# Editing a nanobody against a bacterial DUF1499 protein

An aromatic ring on a loop, a phenylalanine flanked by aspartate and glycine, is the landmark of this site on a bacterial DUF1499 domain-containing protein. The binder is a nanobody (VHH), numbered sequentially along its chain and not by an antibody scheme.

Target sequence: MGLFSGSRPEGIGSRDGRLAPCKRTPNCVSSQADADKDAGHYVAPIRIEGRARDVWMALRSVLRSMPRVRLVTEGENYLHAECASRIMGFVDDAEFLLDEKARVIHVRSASRLGKSDFGVNRARAESIRSRLAAMTR

Starting nanobody: QVQLQESGGGLVQAGGSLRLSCAGSGRTFSIQIMAWFRQAPGKEREFVSSINTLDGITVYRDSVKGRFTIARDNAANAVYLQMNSLKPEDTAVYYCAAEDLLLDEAYWGQGTQVTVSS

Structure prediction before any mutation:
């Protein structure tokens, strides 16, 4: 058995309305990254259409429906999910922060191990956006 | 789709060497991980070695580290497992595996028998 799951990072969580910044490696995307100066890490936040709390509950449902995704922390405005790969069991951390005033859900998705993710974290964020849109129309 | 075909298995004496090959066909350009697993009779399938196709980082099961080497052929969709200093406990069916992390898909070969006699 290899060491593929890694350890939960110390920076997981929200602080003063922000999720942790991405490290320099490309295996992280964040909606709070600078879209102009840090485009490689930037992903658009999830826009809220309709009632914010309905969209937030739908996000929980999307995450629960995804294979090998486990909700670790479920706060009023914060979610943390561990996402494991099918064969090797690599773990990525997906975090969501609700900003009702700005009408967005901020997202961060980052791998625990390695440097390259081949775009997996961005694809996860976009897949969640798409699934959520299908539920809240 | 991706198809994987192993070759190179057989019977070898303890202390000997064997080289397994795994040839991929289909949409292999999106595969991020190629790996070898093995399964002995009556036991669960276990990880042997892996290689990340983008950065070349390799990982080995502790019991094979220093004896086995995984390598990828940059010109082909192939991965190899060089097995040296073989022991009877290495006897198993060896499976090639590939993981497409983007599509959340996994592919397995049919397996190749490796038998190490004392």
């Amino acid at each position: 058995m290899g060491l593929f799951s890694g350890s939960r990072p110390e920076g997981i969580g929200s602080r003063d309305g922000r999720l942790a910044p991405c490290k320099r490696t490309p295996n992280c995307v964040s909606s709070q990254a600078d879209a102009d100066k840090d485009a490689g890490h930037y992903v658009a936040p999830i826009r809220i259409e309709g009632r914010a709390r309905d969209v937030w509950m739908a996000l929980r449902s999307v995450l629960r429906s995804m294979p090998r995704v486990r909700l670790v922390t479920e706060g009023e405005n914060y979610l943390h999910a561990e996402c494991a790969s099918r064969i090797m069991g690599f773990v990525d951390d997906a975090e969501f922060l609700l900003d009702e005033k700005a009408r967005v859900i901020h997202v961060r998705s980052a791998s625990r191990l390695g440097k390259s993710d081949f775009g997996v974290n961005r694809a996860r964020a976009e897949s969640i956006r798409s699934r959520l849109a299908a539920m809240t129309r | 789709q991706v198809q994987l075909q192993e070759s190179g298995g057989g019977l070898v004496q303890a202390g000997g060497s064997l080289r397994l090959s795994c040839a991929g066909s289909g949409r292999t350009f999106s595969i991020q991980i190629m790996a070898w697993f093995r399964q002995a009779p009556g036991k669960e399938r276990e990880f042997v070695s892996s290689i990340n196709t983008l950065d070349g980082i390799t990982v080995y099961r502790d019991s094979v580290k220093g004896r086995f080497t995984i390598a990828r052929d940059n010109a082909a969709n192939a991965v190899y497992l060089q097995m040296n200093s073989l022991k009877p406990e290495d006897t198993a069916v060896y499976y090639c595996a590939a993981e497409d992390l983007l599509l959340d898909e996994a592919y397995w070969g049919q397996g190749t028998q490796v038998t190490v006699s004392s």

Every structure and binding outcome here is computed, not measured.

That landmark, target Phe118, initially meets binder Gln32 and Leu54. The binder's CDR3 loop lies along target Ser85 to Met88, while its framework covers target Phe4, Ile87 and Met88. Each trial edits the best nanobody so far, called the reference. Residues belong to the binder unless marked as the target's.

## Trial 1: p.Glu105Gln and p.Ala106Gln

What do two glutamines late in CDR3 do?

Prediction: The variant ranks far lower. Glu105 only grazes target Arg86, while Ala106 rests against target Arg86 and Ile87. The edited nanobody has no reliable pose; crowding at 106 and lost charge at 105 are both possible causes.

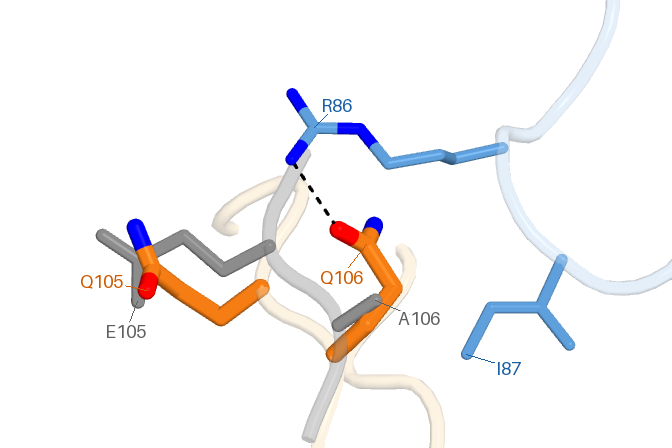
Edits p.Ala106Gln and p.Glu105Gln beside target Arg86 and Ile87, with old side chains gray, new ones orange and target residues blue. Throughout, dashed lines are the polar contacts of just the one model drawn; the text goes by what most predictions agree on, which may be fewer bonds.

## Trial 2: p.Leu101Met and p.Leu102Met

How do methionines compare with these CDR3 leucines?

Prediction: They are predicted to diminish binding. Leu101 brushes target Ser85 and Val120, and Leu102 sits against that valine. The variant cannot be placed confidently, perhaps because flexible methionines define the loop's surface less well than branched leucines.

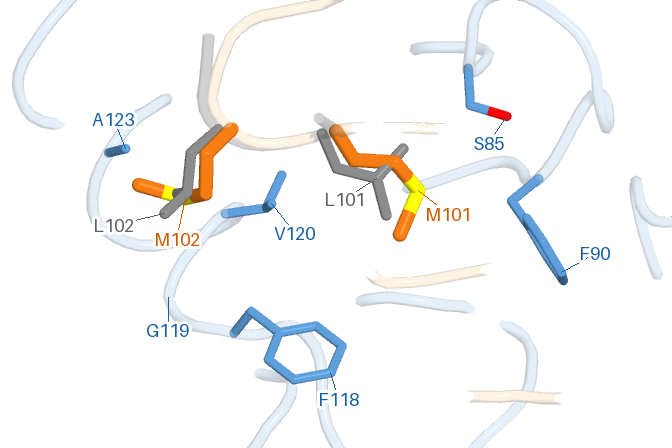
Edits p.Leu101Met and p.Leu102Met near target Ser85, Phe118 and Val120.

## Trial 3: p.Gln32Ser

What follows from shortening this polar CDR1 side chain?

Prediction: The design ranks higher and becomes the reference. Both glutamine and serine lie against target Phe118, so that contact alone does not explain the gain. A smaller neighbour may leave the ring more room among the binder's loops.

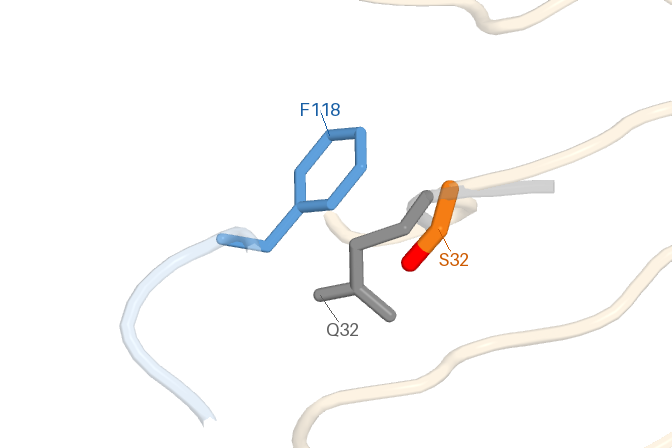
Edit p.Gln32Ser beside target Phe118.

## Trial 4: p.Ser32Lys and p.Thr53Ile

How does lysine in CDR1 fare alongside isoleucine in CDR2?

Prediction: This pair ranks lower. Lys32 still meets target Phe118, but Ile53 gives up threonine's faint contact with it, and framework Phe47 loses target Met88. The nanobody may sit slightly differently, through either edit.

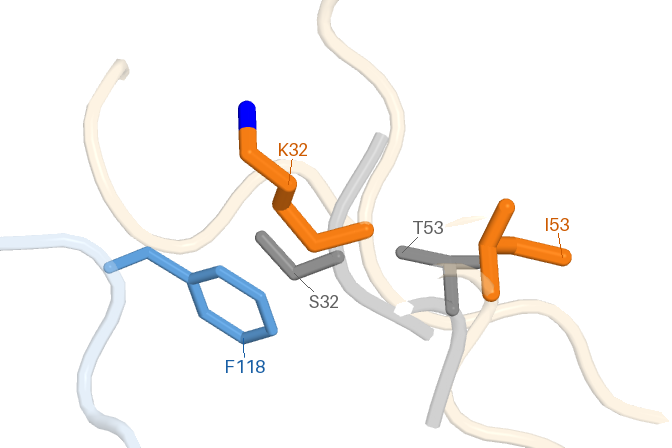
Edits p.Ser32Lys and p.Thr53Ile around target Phe118.

## Trial 5: p.Thr53Asn, p.Leu101Tyr and p.Tyr107Gly

What if CDR2 takes an asparagine while CDR3 gains one tyrosine and loses another?

Prediction: The edits are predicted to diminish binding sharply. In the reference, Leu101 leans on target Phe118, Thr53 grazes it, and Tyr107 skims target Ile87. No dependable pose emerges afterward. A buried hydroxyl at 101 or a looser backbone at 107 could contribute.

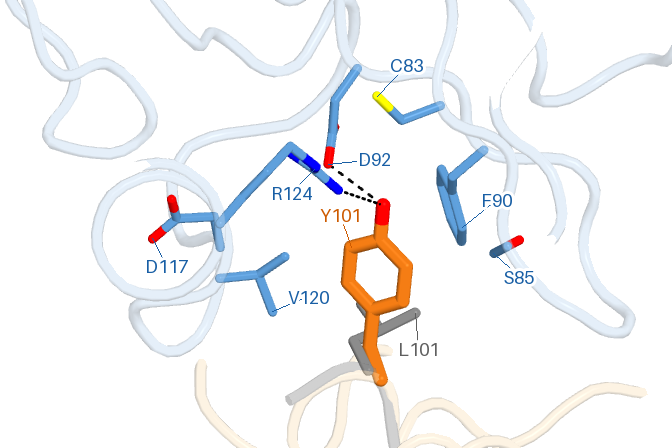
Edit p.Leu101Tyr among target Ser85, Phe90, Asp92 and Val120.

## Trial 6: p.Ser32Gln, p.Leu54Lys and p.Leu102Lys

Where does the design rank with glutamine restored and two leucines turned to lysine?

Prediction: It ranks far lower. Ser32 and CDR2's Leu54 contact target Phe118, Leu54 also meets target Ser116, and Leu102 covers target Val120. The variant's placement is uncertain, but charged groups plausibly suit these largely nonpolar partners poorly.

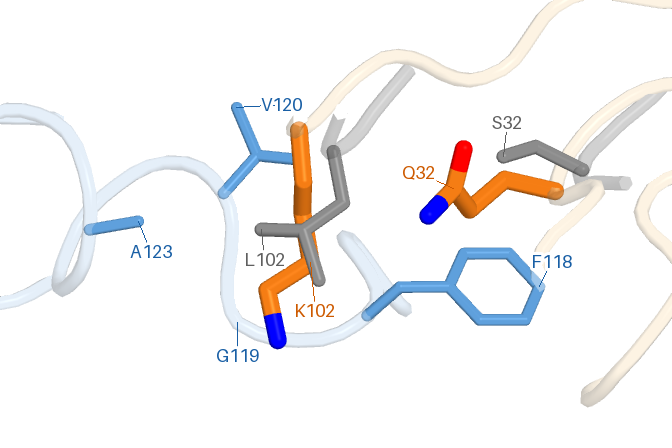
Edits p.Leu102Lys and p.Ser32Gln with target Phe118 and Val120.

## Trial 7: p.Asn52Met and p.Ala106Gly

What comes of methionine in CDR2 and glycine in CDR3?

Prediction: Together they are predicted to boost binding, and both enter the reference. Met52 lies against target Phe118, as asparagine does. Gly106 retains only a light touch on target Arg86 and Ile87, and Asp104 stops packing against that arginine while keeping its salt bridge. Methionine may be a better nonpolar partner for the ring, though neither edit is tested alone.

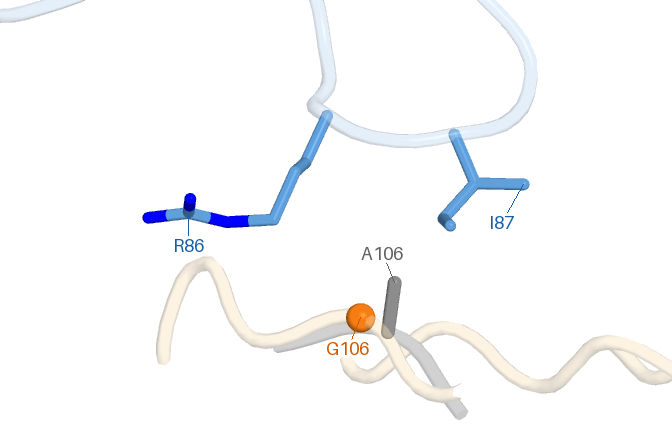
Edit p.Ala106Gly next to target Arg86 and Ile87.

## Trial 8: p.Ser32Asp

How does a negative charge at this CDR1 position affect the design?

Prediction: The design ranks far lower. Serine contacts target Phe118, whereas the aspartate variant has no trustworthy pose. A likely reason is the cost of stripping water from a carboxylate beside a ring that offers no countercharge.

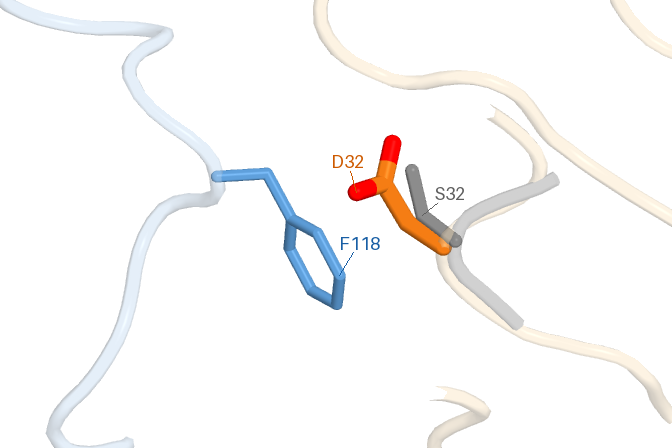
Edit p.Ser32Asp by target Phe118, overlaid on the reference pose.

## Trial 9: p.Thr53Val, p.Leu102Pro and p.Asp104Tyr

What happens with valine in CDR2 plus proline and tyrosine in CDR3?

Prediction: This combination is predicted to diminish binding greatly. Position 53 still grazes target Phe118, and Pro102 keeps target Val120 while exchanging target Gly119 for Phe118. Asp104's salt bridges to target Arg68 and Arg86 disappear, along with its backbone hydrogen bond to the latter. Tyr104 instead makes a backbone hydrogen bond to target Arg68, lies against target Val120 and Arg124, and hydrogen-bonds to that last residue. Glu99's packing shifts from target Arg86 to Met88. The new contacts may not repay the lost charge pairs, although proline could also strain the loop.

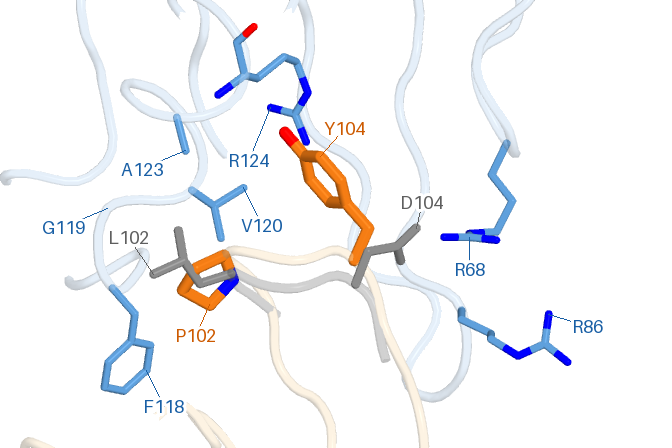
Edits p.Asp104Tyr and p.Leu102Pro with target Arg68, Arg86, Val120 and Arg124.

## Trial 10: p.Ile33Tyr and p.Gly106Arg

What is the effect of larger side chains in CDR1 and CDR3?

Prediction: The variant ranks far lower. Ile33 nestles against target Met88 and Phe90, and Gly106 skims target Arg86 and Ile87. The new pose is unresolved. Tyrosine may be too bulky, and arginine may repel the target's arginine.

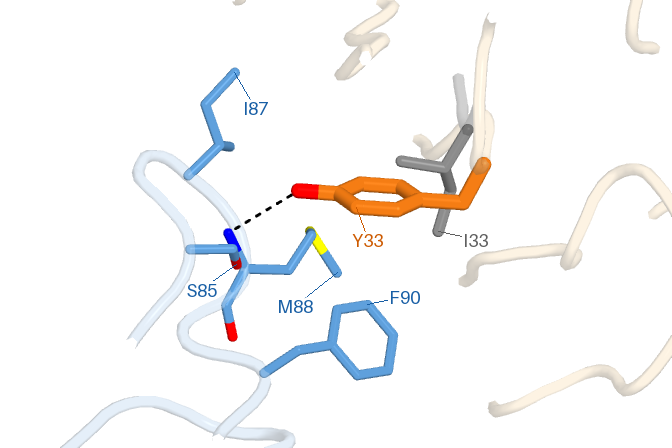
Edit p.Ile33Tyr near target Met88 and Phe90.

## Trial 11: p.Glu99Ala and p.Leu102Ile

How does CDR3 respond to a trimmed glutamate and an isomer of leucine?

Prediction: These edits are predicted to diminish binding strongly. Glu99 lies along target Ser85 to Ile87, hydrogen-bonding to target Ser85 and the backbone of target Arg86, Ile87 and Met88. Leu102 meets target Gly119 and Val120. The variant lacks a reliable pose, plausibly because alanine's methyl group cannot make those bonds, though isoleucine may contribute.

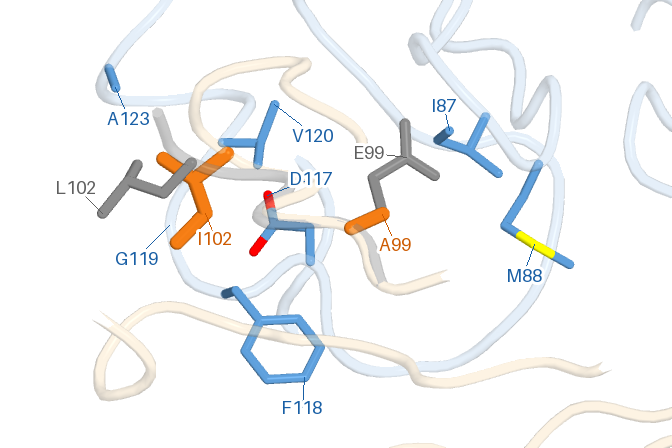
Edits p.Glu99Ala and p.Leu102Ile on the reference pose, with target Ile87, Met88 and Val120.

## Trial 12: p.Leu102Glu

What does glutamate do in place of this CDR3 leucine?

Prediction: It ranks far lower. Leucine offers a nonpolar surface to target Gly119 and Val120, and with glutamate the complex cannot be modelled confidently. This single edit suggests that the patch accommodates a carboxylate poorly.

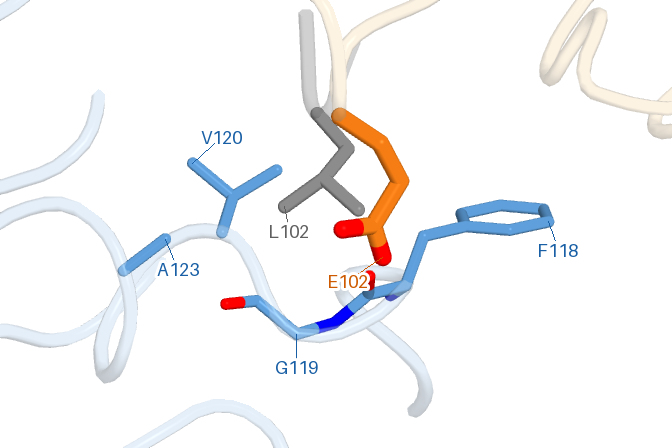
Edit p.Leu102Glu on the reference pose, near target Gly119 and Val120.

## Trial 13: p.Thr53Asn, p.Leu101Asp and p.Asp104Thr

What if CDR3's aspartate moves from 104 to 101, with asparagine in CDR2?

Prediction: The result ranks far lower. In the reference, Thr53 brushes target Phe118, Leu101 contacts target Phe90 and Phe118, and Asp104 pairs with target Arg68 and Arg86. No convincing pose remains, possibly because the charge leaves two positive partners for aromatic surroundings.

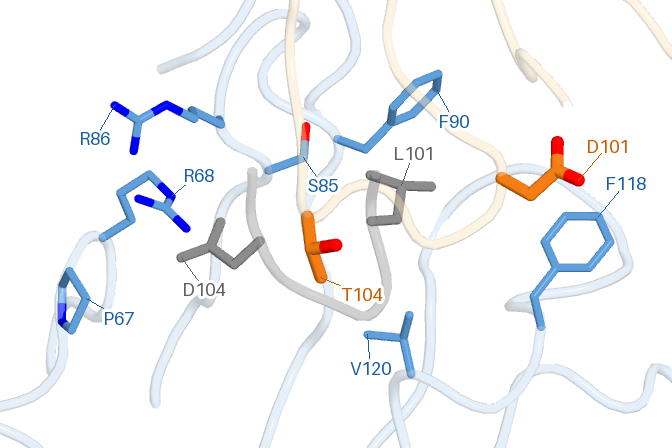
Edits p.Asp104Thr and p.Leu101Asp among target Arg68, Arg86, Phe90 and Phe118.

## Trial 14: p.Ser32Ala and p.Leu101Phe

How do alanine in CDR1 and phenylalanine in CDR3 fare together?

Prediction: They are predicted to diminish binding. Ala32 keeps serine's contact with target Phe118. Phe101 retains target Phe90 and gains target Ser85 and Val120, but leaves target Phe118. Met52 also loses that ring, and Leu102 loses target Val120. Disturbed packing among neighbours may explain the drop, without singling out either edit.

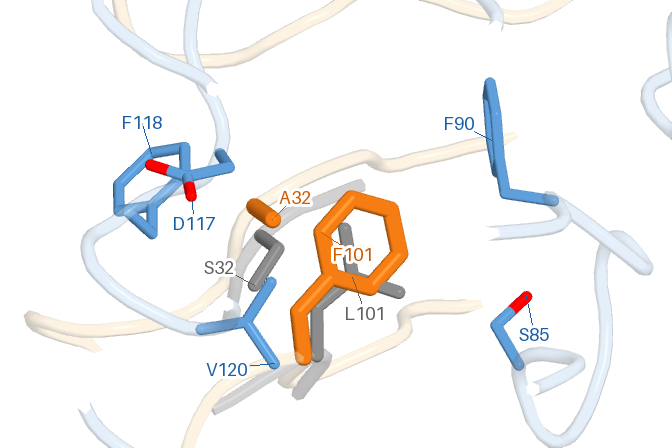
Edits p.Leu101Phe and p.Ser32Ala with target Ser85, Phe90, Phe118 and Val120.

## Trial 15: p.Glu99Trp

What follows when tryptophan replaces this CDR3 glutamate?

Prediction: The design ranks far lower. Glutamate hydrogen-bonds along target Ser85 to Met88, while the variant has no settled placement. A bulky indole cannot accept hydrogen bonds as a carboxylate does. Together with the alanine variant, this points to a need for glutamate's polar group.

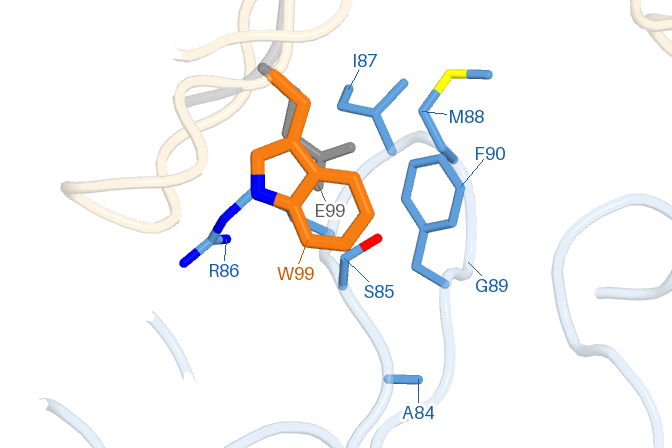
Edit p.Glu99Trp on the reference pose, beside target Ala84 to Phe90.

## Trial 16: p.Ile33Val and p.Tyr107Ile

Where do smaller, branched residues in CDR1 and CDR3 leave the design?

Prediction: It ranks about level, and the reference stays. Val33 keeps target Met88 but loses target Phe90, while Ile107 grazes target Ile87 as tyrosine does. Both positions appear to tolerate some nonpolar trimming.

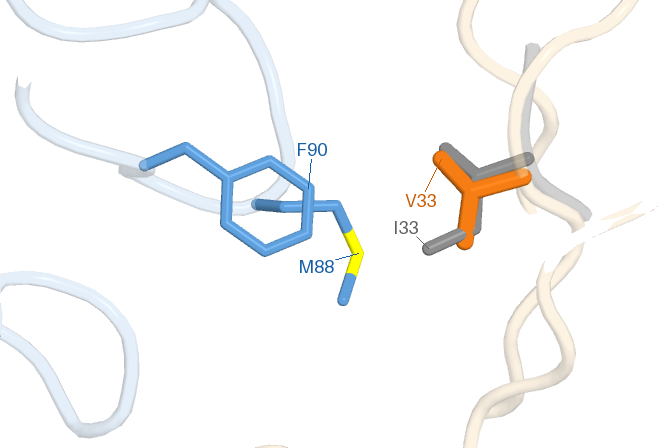
Edit p.Ile33Val beside target Met88 and Phe90.

## Trial 17: p.Phe29Ser, p.Leu54Thr and p.Leu101Phe

What does phenylalanine in CDR3 do alongside serine in CDR1 and threonine in CDR2?

Prediction: The trio ranks higher and is carried forward. Position 29 has no consistent target contact before or after, and Thr54 preserves leucine's contact with target Phe118. Phe101 keeps both target Phe90 and Phe118 and adds target Ser85. Aromatic packing may help, but the same edit appears in the lower-ranking trial 14, so any benefit seems to depend on the accompanying residues.

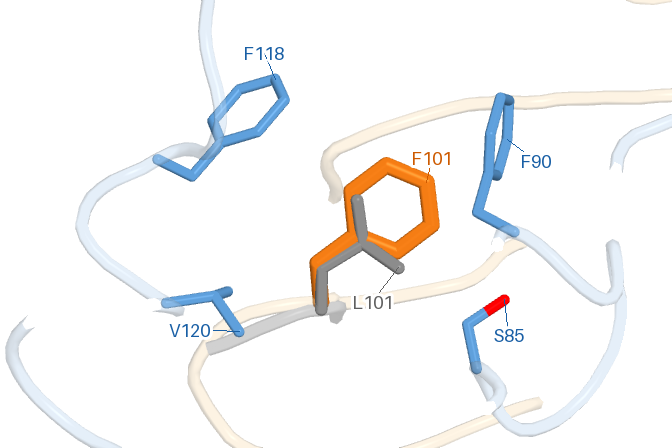
Edit p.Leu101Phe among target Ser85, Phe90, Phe118 and Val120.

## Trial 18: p.Gly56Asp

How does aspartate compare with this CDR2 glycine?

Prediction: Predicted binding is essentially unchanged, and the edit is not kept. Neither residue contacts the target steadily, so the charge probably stays in water.

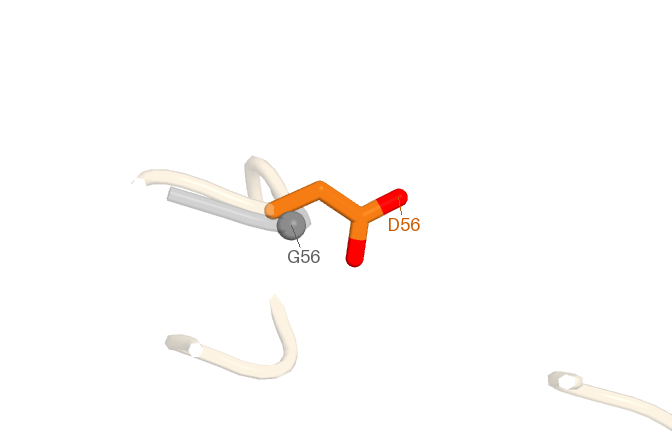
Edit p.Gly56Asp, with no target residue near enough to draw.

## The resulting design

The best design comes from trial 17 and ranks far higher than the start, with a predicted interface of moderate confidence. It carries p.Phe29Ser, p.Gln32Ser, p.Asn52Met, p.Leu54Thr, p.Leu101Phe and p.Ala106Gly.

Final nanobody: QVQLQESGGGLVQAGGSLRLSCAGSGRTSSISIMAWFRQAPGKEREFVSSIMTTDGITVYRDSVKGRFTIARDNAANAVYLQMNSLKPEDTAVYYCAAEDFLLDEGYWGQGTQVTVSS

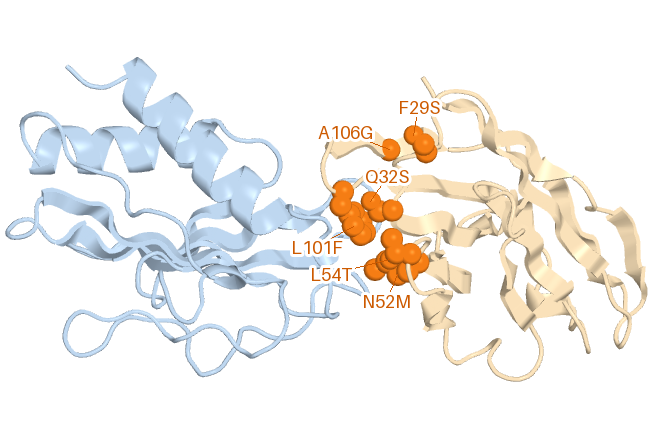
The final complex, with the target pale blue, the binder pale orange and side chains that differ from the start as orange spheres.

## What this target wants from a binder

The predictions favor two acidic anchors in CDR3: Glu99 to hydrogen-bond along target Ser85 to Met88, and Asp104 to pair with target Arg68 and Arg86. The evidence is firmer for Glu99, since Asp104 is never edited alone.

Around these anchors they favor uncharged packing. Small Ser32 and Thr54 join nonpolar Met52 and Phe101 around target Phe118. Ile33, Met52 and Phe101 meet target Phe90, and Leu102 covers target Val120. The unedited hydrophobic residues Ala35, Phe37, Phe47, Val59, Ala97 and Trp108 together cover target Leu3, Phe4, Ile87 and Met88.

The predictions argue against replacing either anchor or placing charge at 32 or 102. Less directly, from combined edits, they also disfavor charge at 54 or 101 and bulky side chains at 33 or 106.